Side-chain substitutions in a minibinder against the exodeoxyribonuclease 7 small subunit

The starting design was a 70-residue, three-helix minibinder set against the helices of the exodeoxyribonuclease 7 small subunit from Lachnospiraceae. All structures and binding outcomes here were computed rather than measured, and may be mistaken.

Target sequence: MQKKQRNKPAEKESGEKKPSIEENLANIESVIARLEEPQTTLEEAFILYEEGIKLVKQASESISHVERQMEILSGDIDNE

Starting binder sequence: SSSRKRLRKARLRARAAEAAKRLDKLESKLSGKKAVPIKSLRDKLSVLASGGSADDVKRQADESIAAFNQ

Predicted structure:
Amino acid sequence: MQKKQRNKPAEKESGEKKPSIEENLANIESVIARLEEPQTTLEEAFILYEEGIKLVKQASESISHVERQMEILSGDIDNE
Amino acid sequence: SSSRKRLRKARLRARAAEAAKRLDKLESKLSGKKAVPIKSLRDKLSVLASGGSADDVKRQADESIAAFNQ
Repeated sequence: MQKKQRNKPAEKESGEKKPSIEENLANIESVIARLEEPQTTLEEAFILYEEGIKLVKQASESISHVERQMEILSGDIDNE
Repeated sequence: SSSRKRLRKARLRARAAEAAKRLDKLESKLSGKKAVPIKSLRDKLSVLASGGSADDVKRQADESIAAFNQ
């Protein structure tokens, strides 16, 4: 299936909202880069924090899901 | 297969650990109210990086969001 990745980070994709774990971490890293900028205001820092927390939550859920699937599958090396 | 997924997970946790270190350094350079959200985010990333319970991270994140929106 062809990935419809945009070159613009602000694209709205109203599908299932399941970004890859790598995309999630890249977004977290972008939040941190913004927080590292000296011009970031207190208000911006709280907005970025809220976004960052949501991203960490999503990443944690995704990693936990993958770990659970791997534990089931590693009892049987071959599976999808 | 399983080996690739394990390597992928390890790389992802290492990225989270590095992110937490960046926030730790940033927090040490800040004082006042701006440091509060940075410390909180760094704490969550440290748990994610160390392989802590995903349920604990989710619960803590939900609590932080609720407190923030109070």

Binder helix 1 combined hydrophobic packing with charge pairing: its Arg8, Arg15 and Arg22 formed salt bridges with target Glu22, Glu29 and Glu36, while its Lys9 and Arg13 both paired with target Glu67. Helix 2 lay along a largely nonpolar surface that included target Leu42, Tyr49, Ile53 and Val56. Helix 3 touched the target at points from Phe46 to Glu61. Each mutant was made from, and compared with, the best design so far, called the baseline. Substitutions always refer to the binder.

1. The helix 3 substitution p.Ile65Gln ranked about the same as the starting design, which remained the baseline. Isoleucine had rested against target Ile53, whereas glutamine found no stable partner. That hydrophobic contact therefore seemed to contribute little.

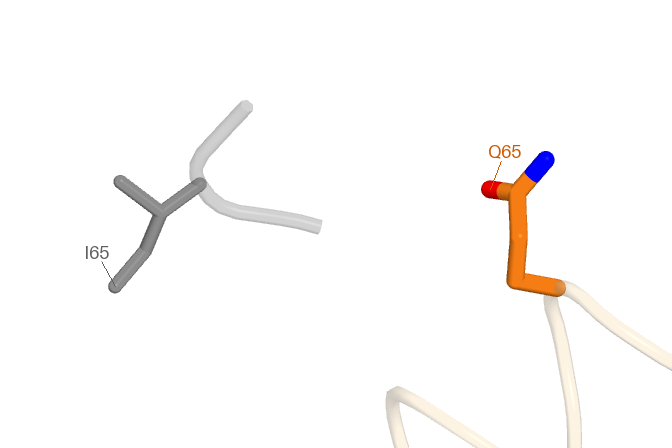
Close-up of p.Ile65Gln with the old binder laid onto the new pose, the old side chain gray and the new orange; target residues, blue in close-ups, are too distant to appear. In every panel, a dashed line is a polar contact in that particular model; the discussion ignores those that don't recur across predictions.

2. With p.Phe68Tyr, also in helix 3, the ranking was essentially unchanged. Phenylalanine had touched target Phe46, Tyr49 and Glu50, and the more polar tyrosine kept only Phe46. Binder Lys58 also left target Glu61, suggesting that the lost contacts were dispensable.

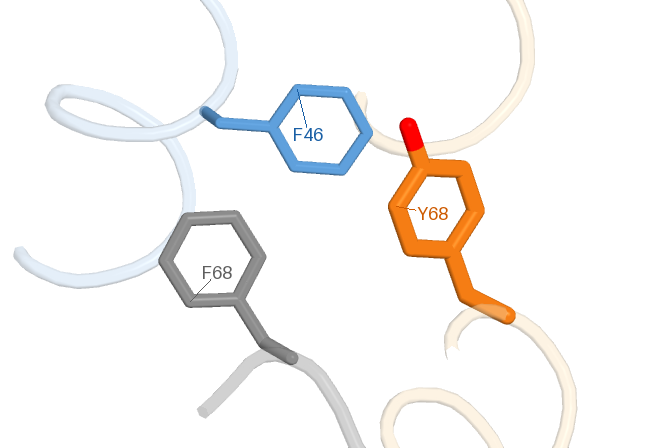
The p.Phe68Tyr site beside target Phe46, with the old binder laid onto the new pose.

3. In helix 2, p.Lys33His ranked worse. Both side chains lay against target Leu42, so the contacts did not explain the drop. Histidine is shorter than lysine and usually uncharged, and either difference might have mattered.

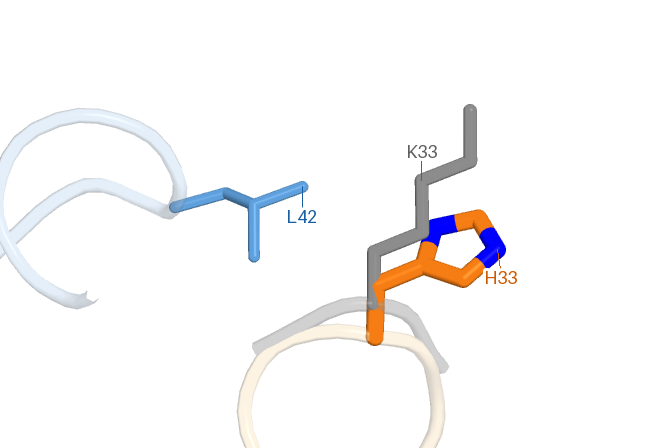
Close-up of p.Lys33His with target Leu42.

4. The neighboring substitution p.Lys34Asn ranked worse than the baseline. Lysine had hydrogen-bonded to the backbone of target Thr40, in a loop, and leaned on target Leu42. Asparagine may have been too short to do both, but the mutant could not be placed reliably enough to tell.

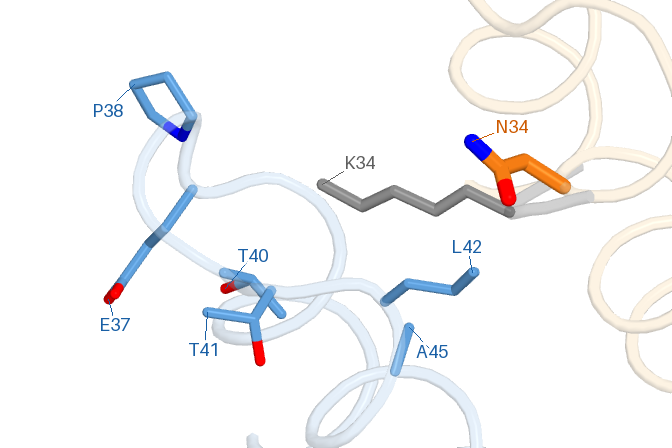
The p.Lys34Asn site near target Glu37, Pro38, Thr40, Thr41 and Leu42.

5. The double mutant p.Arg22Val + p.Pro37Asp ranked far worse, and its pose was uncertain. Binder Arg22 had touched target Ile32 and paired with Glu36, while binder Pro37 had nestled against target Ala45, Phe46 and Tyr49. Losing a salt bridge and putting a charge on a nonpolar patch were both plausible costs, though their shares could not be separated.

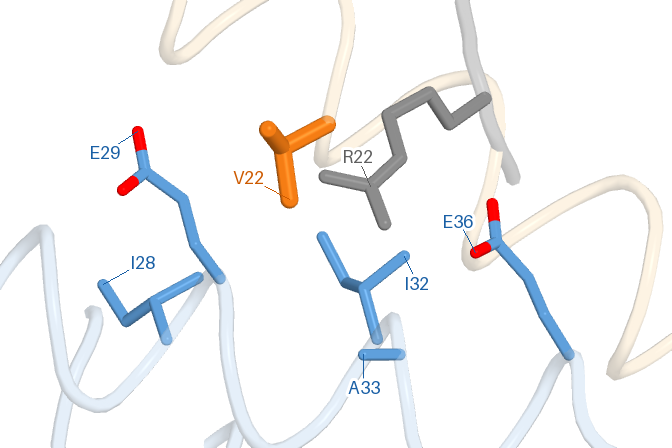
Close-up of p.Arg22Val near target Ile32, Ala33 and Glu36, with the mutant laid onto the earlier pose.

6. In helix 1, p.Lys9Ile ranked better and became the baseline. Isoleucine gave up lysine's salt bridge to target Glu67 but still packed against that residue and Ile63, and it added target Val66, as did binder Lys5. A branched hydrocarbon apparently suited this nonpolar patch well enough to outweigh the lost charge pair.

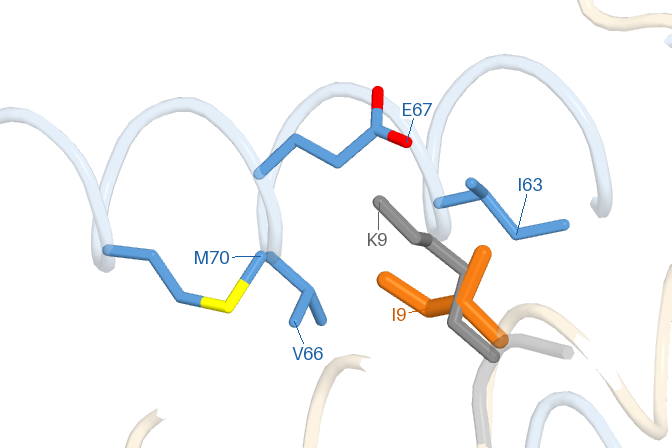
The p.Lys9Ile site among target Ile63, Val66, Glu67 and Met70.

7. Combining p.Ile9Trp + p.Leu41Val gave a far worse rank. Tryptophan reached target Ile21 and Met70 as well as Ile63 and Val66, but binder Lys5 and Arg6 lost their packing in that area, possibly through crowding. In helix 2, valine kept target Ile53 and exchanged Gly52 for Tyr49. Either substitution could have been responsible, and the new contacts did not compensate.

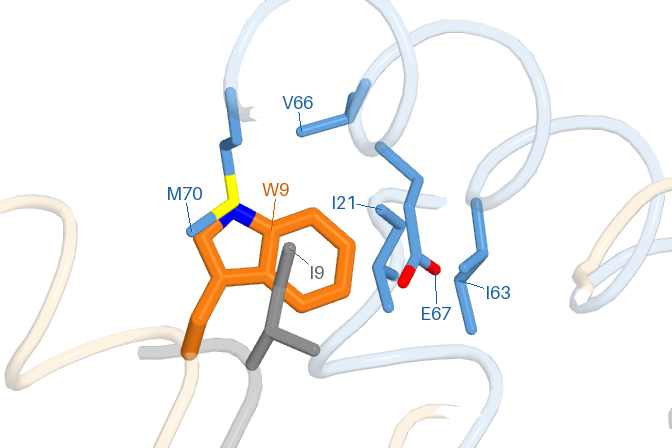
Close-up of p.Ile9Trp with target Ile21, Ile63, Val66, Glu67 and Met70.

8. The mutant p.Lys44Val ranked better and was carried forward along with binder Ile9. From helix 2, lysine had touched only target Ile53, whereas valine covered both Ile53 and Val56. Binder Ala54 and Val57 gained packing too, although binder Ser40 lost its hydrogen bond to target Tyr49. A compact nonpolar side chain probably matched this hydrophobic surface more closely than a flexible, charged one.

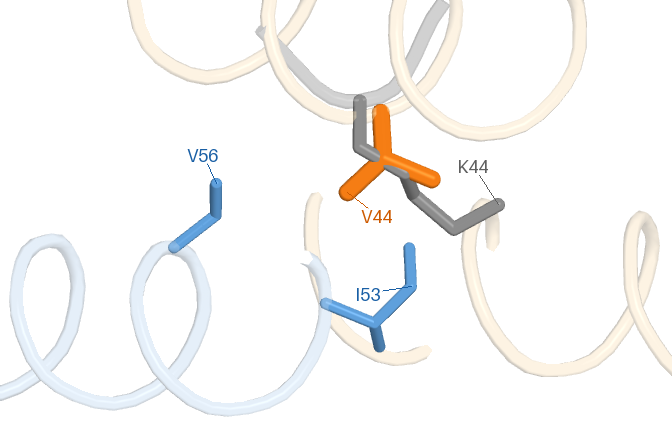
The p.Lys44Val site facing target Ile53 and Val56.

9. Near the start of helix 1, p.Lys5Leu left the ranking about where it was and was not kept. Leucine met target Val66 and Met70, just as lysine had. The hydrocarbon stem of lysine may already have supplied what this site could use.

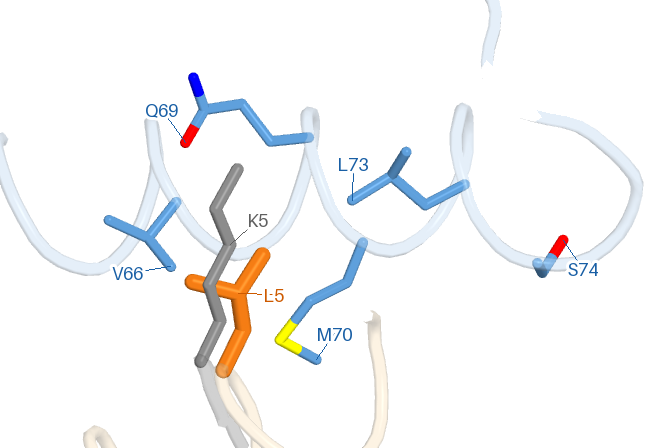
Close-up of p.Lys5Leu with target Val66, Gln69, Met70 and Leu73.

10. The helix 1 pair p.Arg8Lys + p.Arg15Ile ranked worse. The arginines' salt bridges to target Glu22 and Glu29 both disappeared, leaving the lysine against target Ile21 and the isoleucine against target Leu25. Packing elsewhere was both gained and lost. The missing charge pairs were a likely cause, but neither substitution was tested alone.

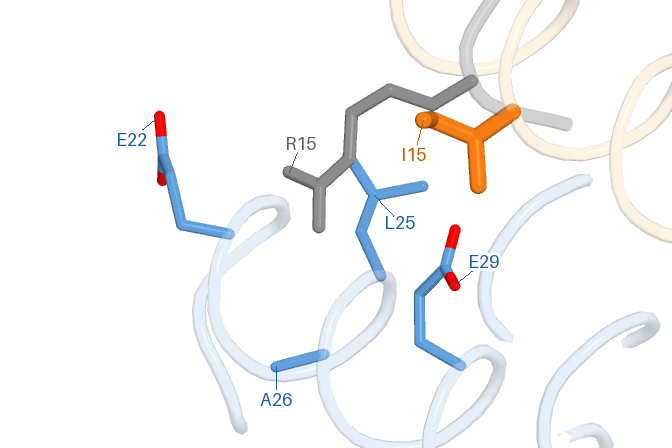
The p.Arg15Ile site beside target Glu22, Leu25, Ala26 and Glu29.

11. Together, p.Ile65Gln + p.Phe68Val ranked better, and both joined the baseline. Binder Ile65 had by now only grazed target Tyr49, whereas glutamine hydrogen-bonded to it through both backbone and side chain. Valine preserved phenylalanine's contacts with target Phe46 and Tyr49. The smaller residue may have let glutamine settle, but glutamine had been tried alone only on an earlier baseline, so the gain belonged to the pair.

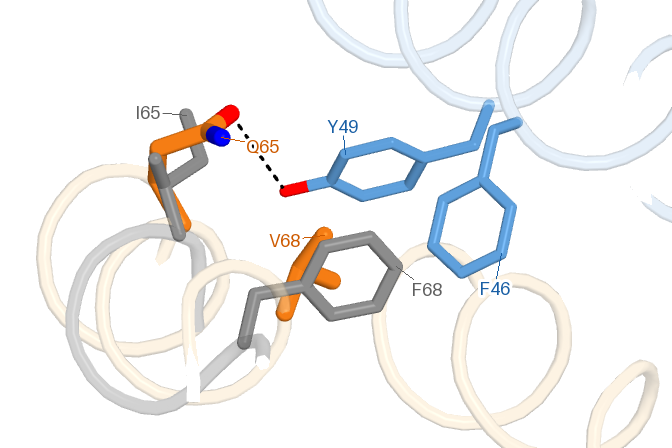
Close-up of p.Ile65Gln + p.Phe68Val with target Phe46 and Tyr49.

12. For p.Leu48His + p.Ala61Lys, the rank was far worse. Leucine in helix 2 had packed against target Val56 and Ser60, while histidine only hydrogen-bonded to Ser60. Alanine in helix 3 had brushed target Tyr49, Ile53 and Lys57, while lysine held no lasting contact. The binder shifted, and its Lys34 lost the bond to target Thr40. Poorer packing, or a long positive side chain near target Lys57, could have unsettled it.

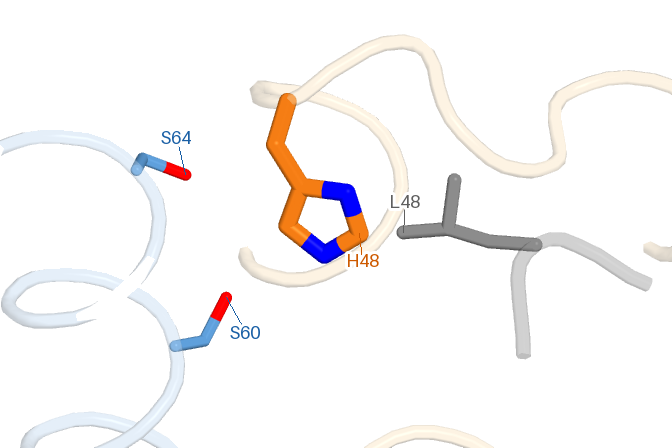
The p.Leu48His site near target Ser60 and Ser64, with the old binder laid onto the new pose.

13. The combination p.Leu12Phe + p.Gln65Arg ranked roughly level with the baseline, which stayed in place. In helix 1, phenylalanine kept target Ile21 and Leu25, left Glu22 and reached Ala59 and Ile63. Arginine retained the backbone hydrogen bond to target Tyr49 and traded the side-chain one for a salt bridge with target Glu50. These exchanges may have been minor or may have cancelled out.

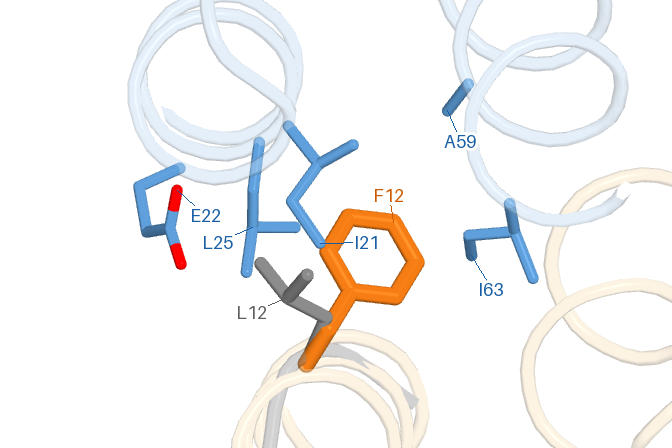
Close-up of p.Leu12Phe with target Ile21, Glu22, Leu25, Ala59 and Ile63.

14. On its own, p.Leu12Trp made no appreciable difference to the rank and was set aside. Tryptophan retained leucine's partners, reached target Ile63 and hydrogen-bonded to target Glu22. However, binder Arg8 lost its salt bridge to that glutamate, which perhaps offset the additions.

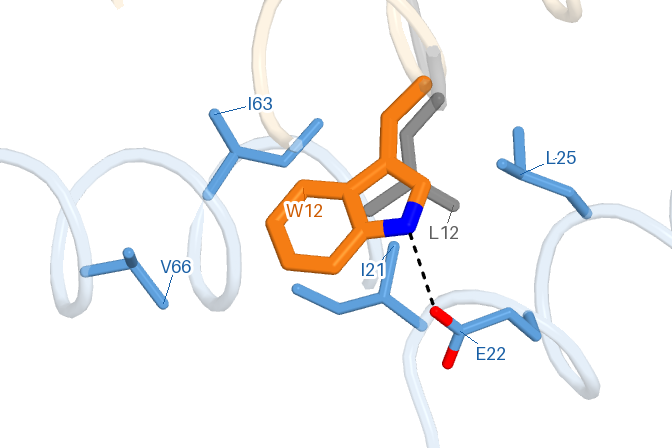
The p.Leu12Trp site among target Ile21, Glu22, Leu25, Ile63 and Val66.

15. The single substitution p.Leu41Asn ranked far worse. Leucine had covered target Gly52 and Ile53, but asparagine held only Ile53. The pose moved, separating binder Ile9 from target Ile63 and breaking the bond from binder Lys34 to target Thr40. Glycine leaves a hollow on a helix surface, and leucine probably filled it in a way that polar asparagine, like the shorter valine earlier, could not.

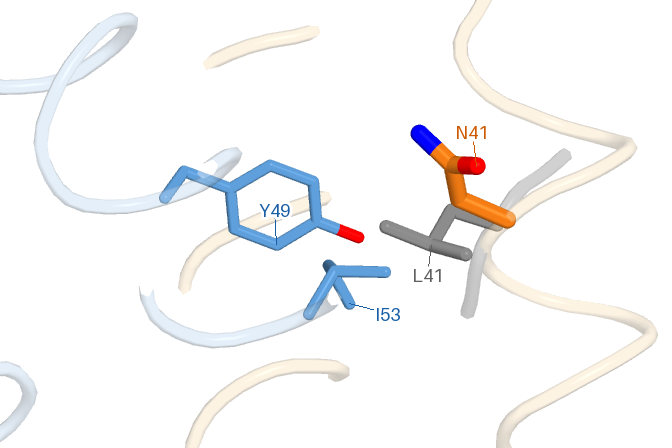
Close-up of p.Leu41Asn near target Tyr49 and Ile53, with the old binder laid onto the new pose.

16. With p.Ala16Val + p.Leu41Val, the design ranked far worse and had no dependable pose. Binder Ala16, in helix 1, had only skimmed target Leu25, and the effect of enlarging it was not isolated. Still, every mutant lacking binder Leu41 had fallen steeply, which pointed to the loss of its fit over target Gly52.

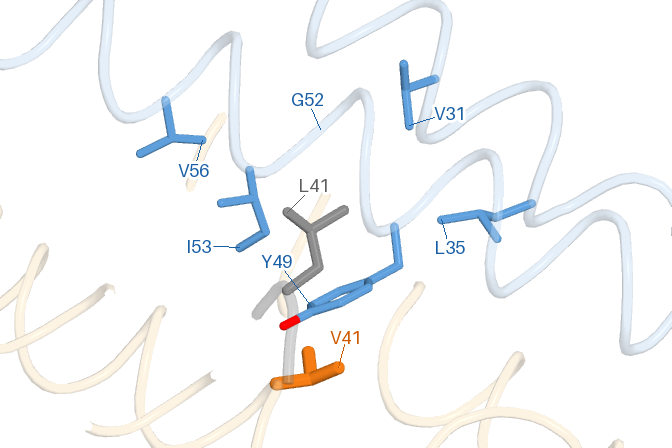
The p.Leu41Val site near target Leu35, Tyr49, Gly52 and Ile53, with the mutant laid onto the earlier pose.

17. In helix 1, p.Lys5Arg + p.Leu12Asp ranked about even with the baseline and was not adopted. Arginine stayed on target Val66 and Met70 without lysine's hydrogen bond to target Gln69. Aspartate still touched target Ile21 and Leu25, while binder Arg8 lost its bridge to target Glu22. The contacts did not explain why an acid was tolerated beside nonpolar residues.

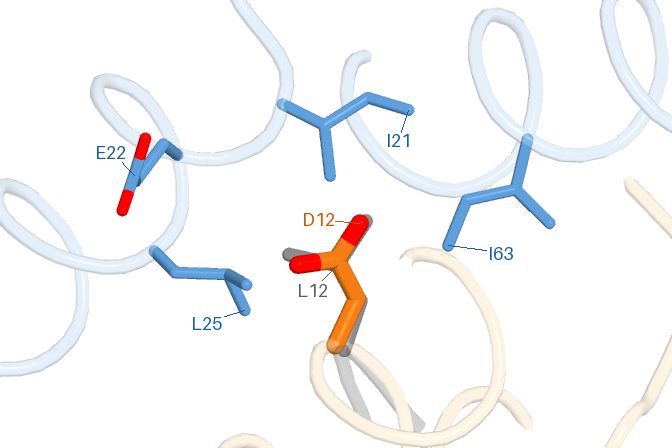
Close-up of p.Leu12Asp with target Ile21, Glu22, Leu25 and Ile63.

The best design overall was mutant 11, carrying p.Lys9Ile + p.Lys44Val + p.Ile65Gln + p.Phe68Val. It ranked far better than the start, and its interface was predicted with confidence.

Final binder sequence: SSSRKRLRIARLRARAAEAAKRLDKLESKLSGKKAVPIKSLRDVLSVLASGGSADDVKRQADESQAAVNQ

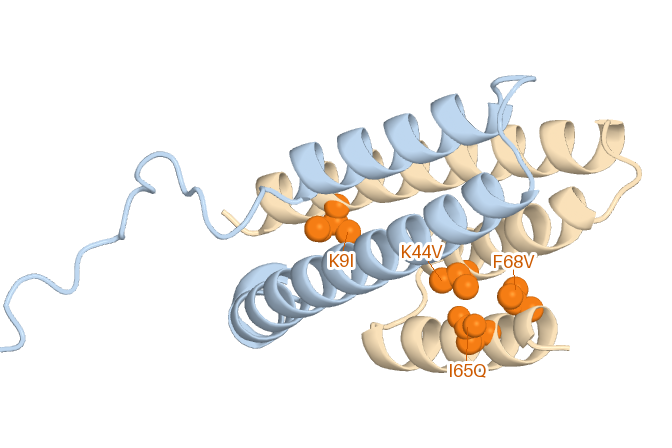
The whole final complex, with the target pale blue, the binder pale orange and the side chains that differ from the start as orange spheres.

For this target, the predictions favored aliphatic side chains on the hydrophobic helix faces: binder Leu41 over target Gly52 and Ile53, binder Val44 on target Ile53 and Val56, and binder Ile9 on target Ile63 and Val66. They also favored binder Lys33 and Lys34 near target Leu42 and the adjacent loop, and the binder pair Gln65 and Val68 for hydrogen bonding and packing at target Tyr49. Double mutants gave less direct support for keeping binder Pro37 and Leu48 nonpolar, Ala61 small, and Arg15 and Arg22 opposite the target's glutamates.

Binder positions 5 and 12 accepted varied side chains without predicted gain. The changes to avoid, by these predictions, were above all a shorter or polar residue at binder position 41, then replacement of the binder's lysines at 33 and 34, and combinations that removed several salt bridges or put polar groups on the nonpolar surface under helix 2.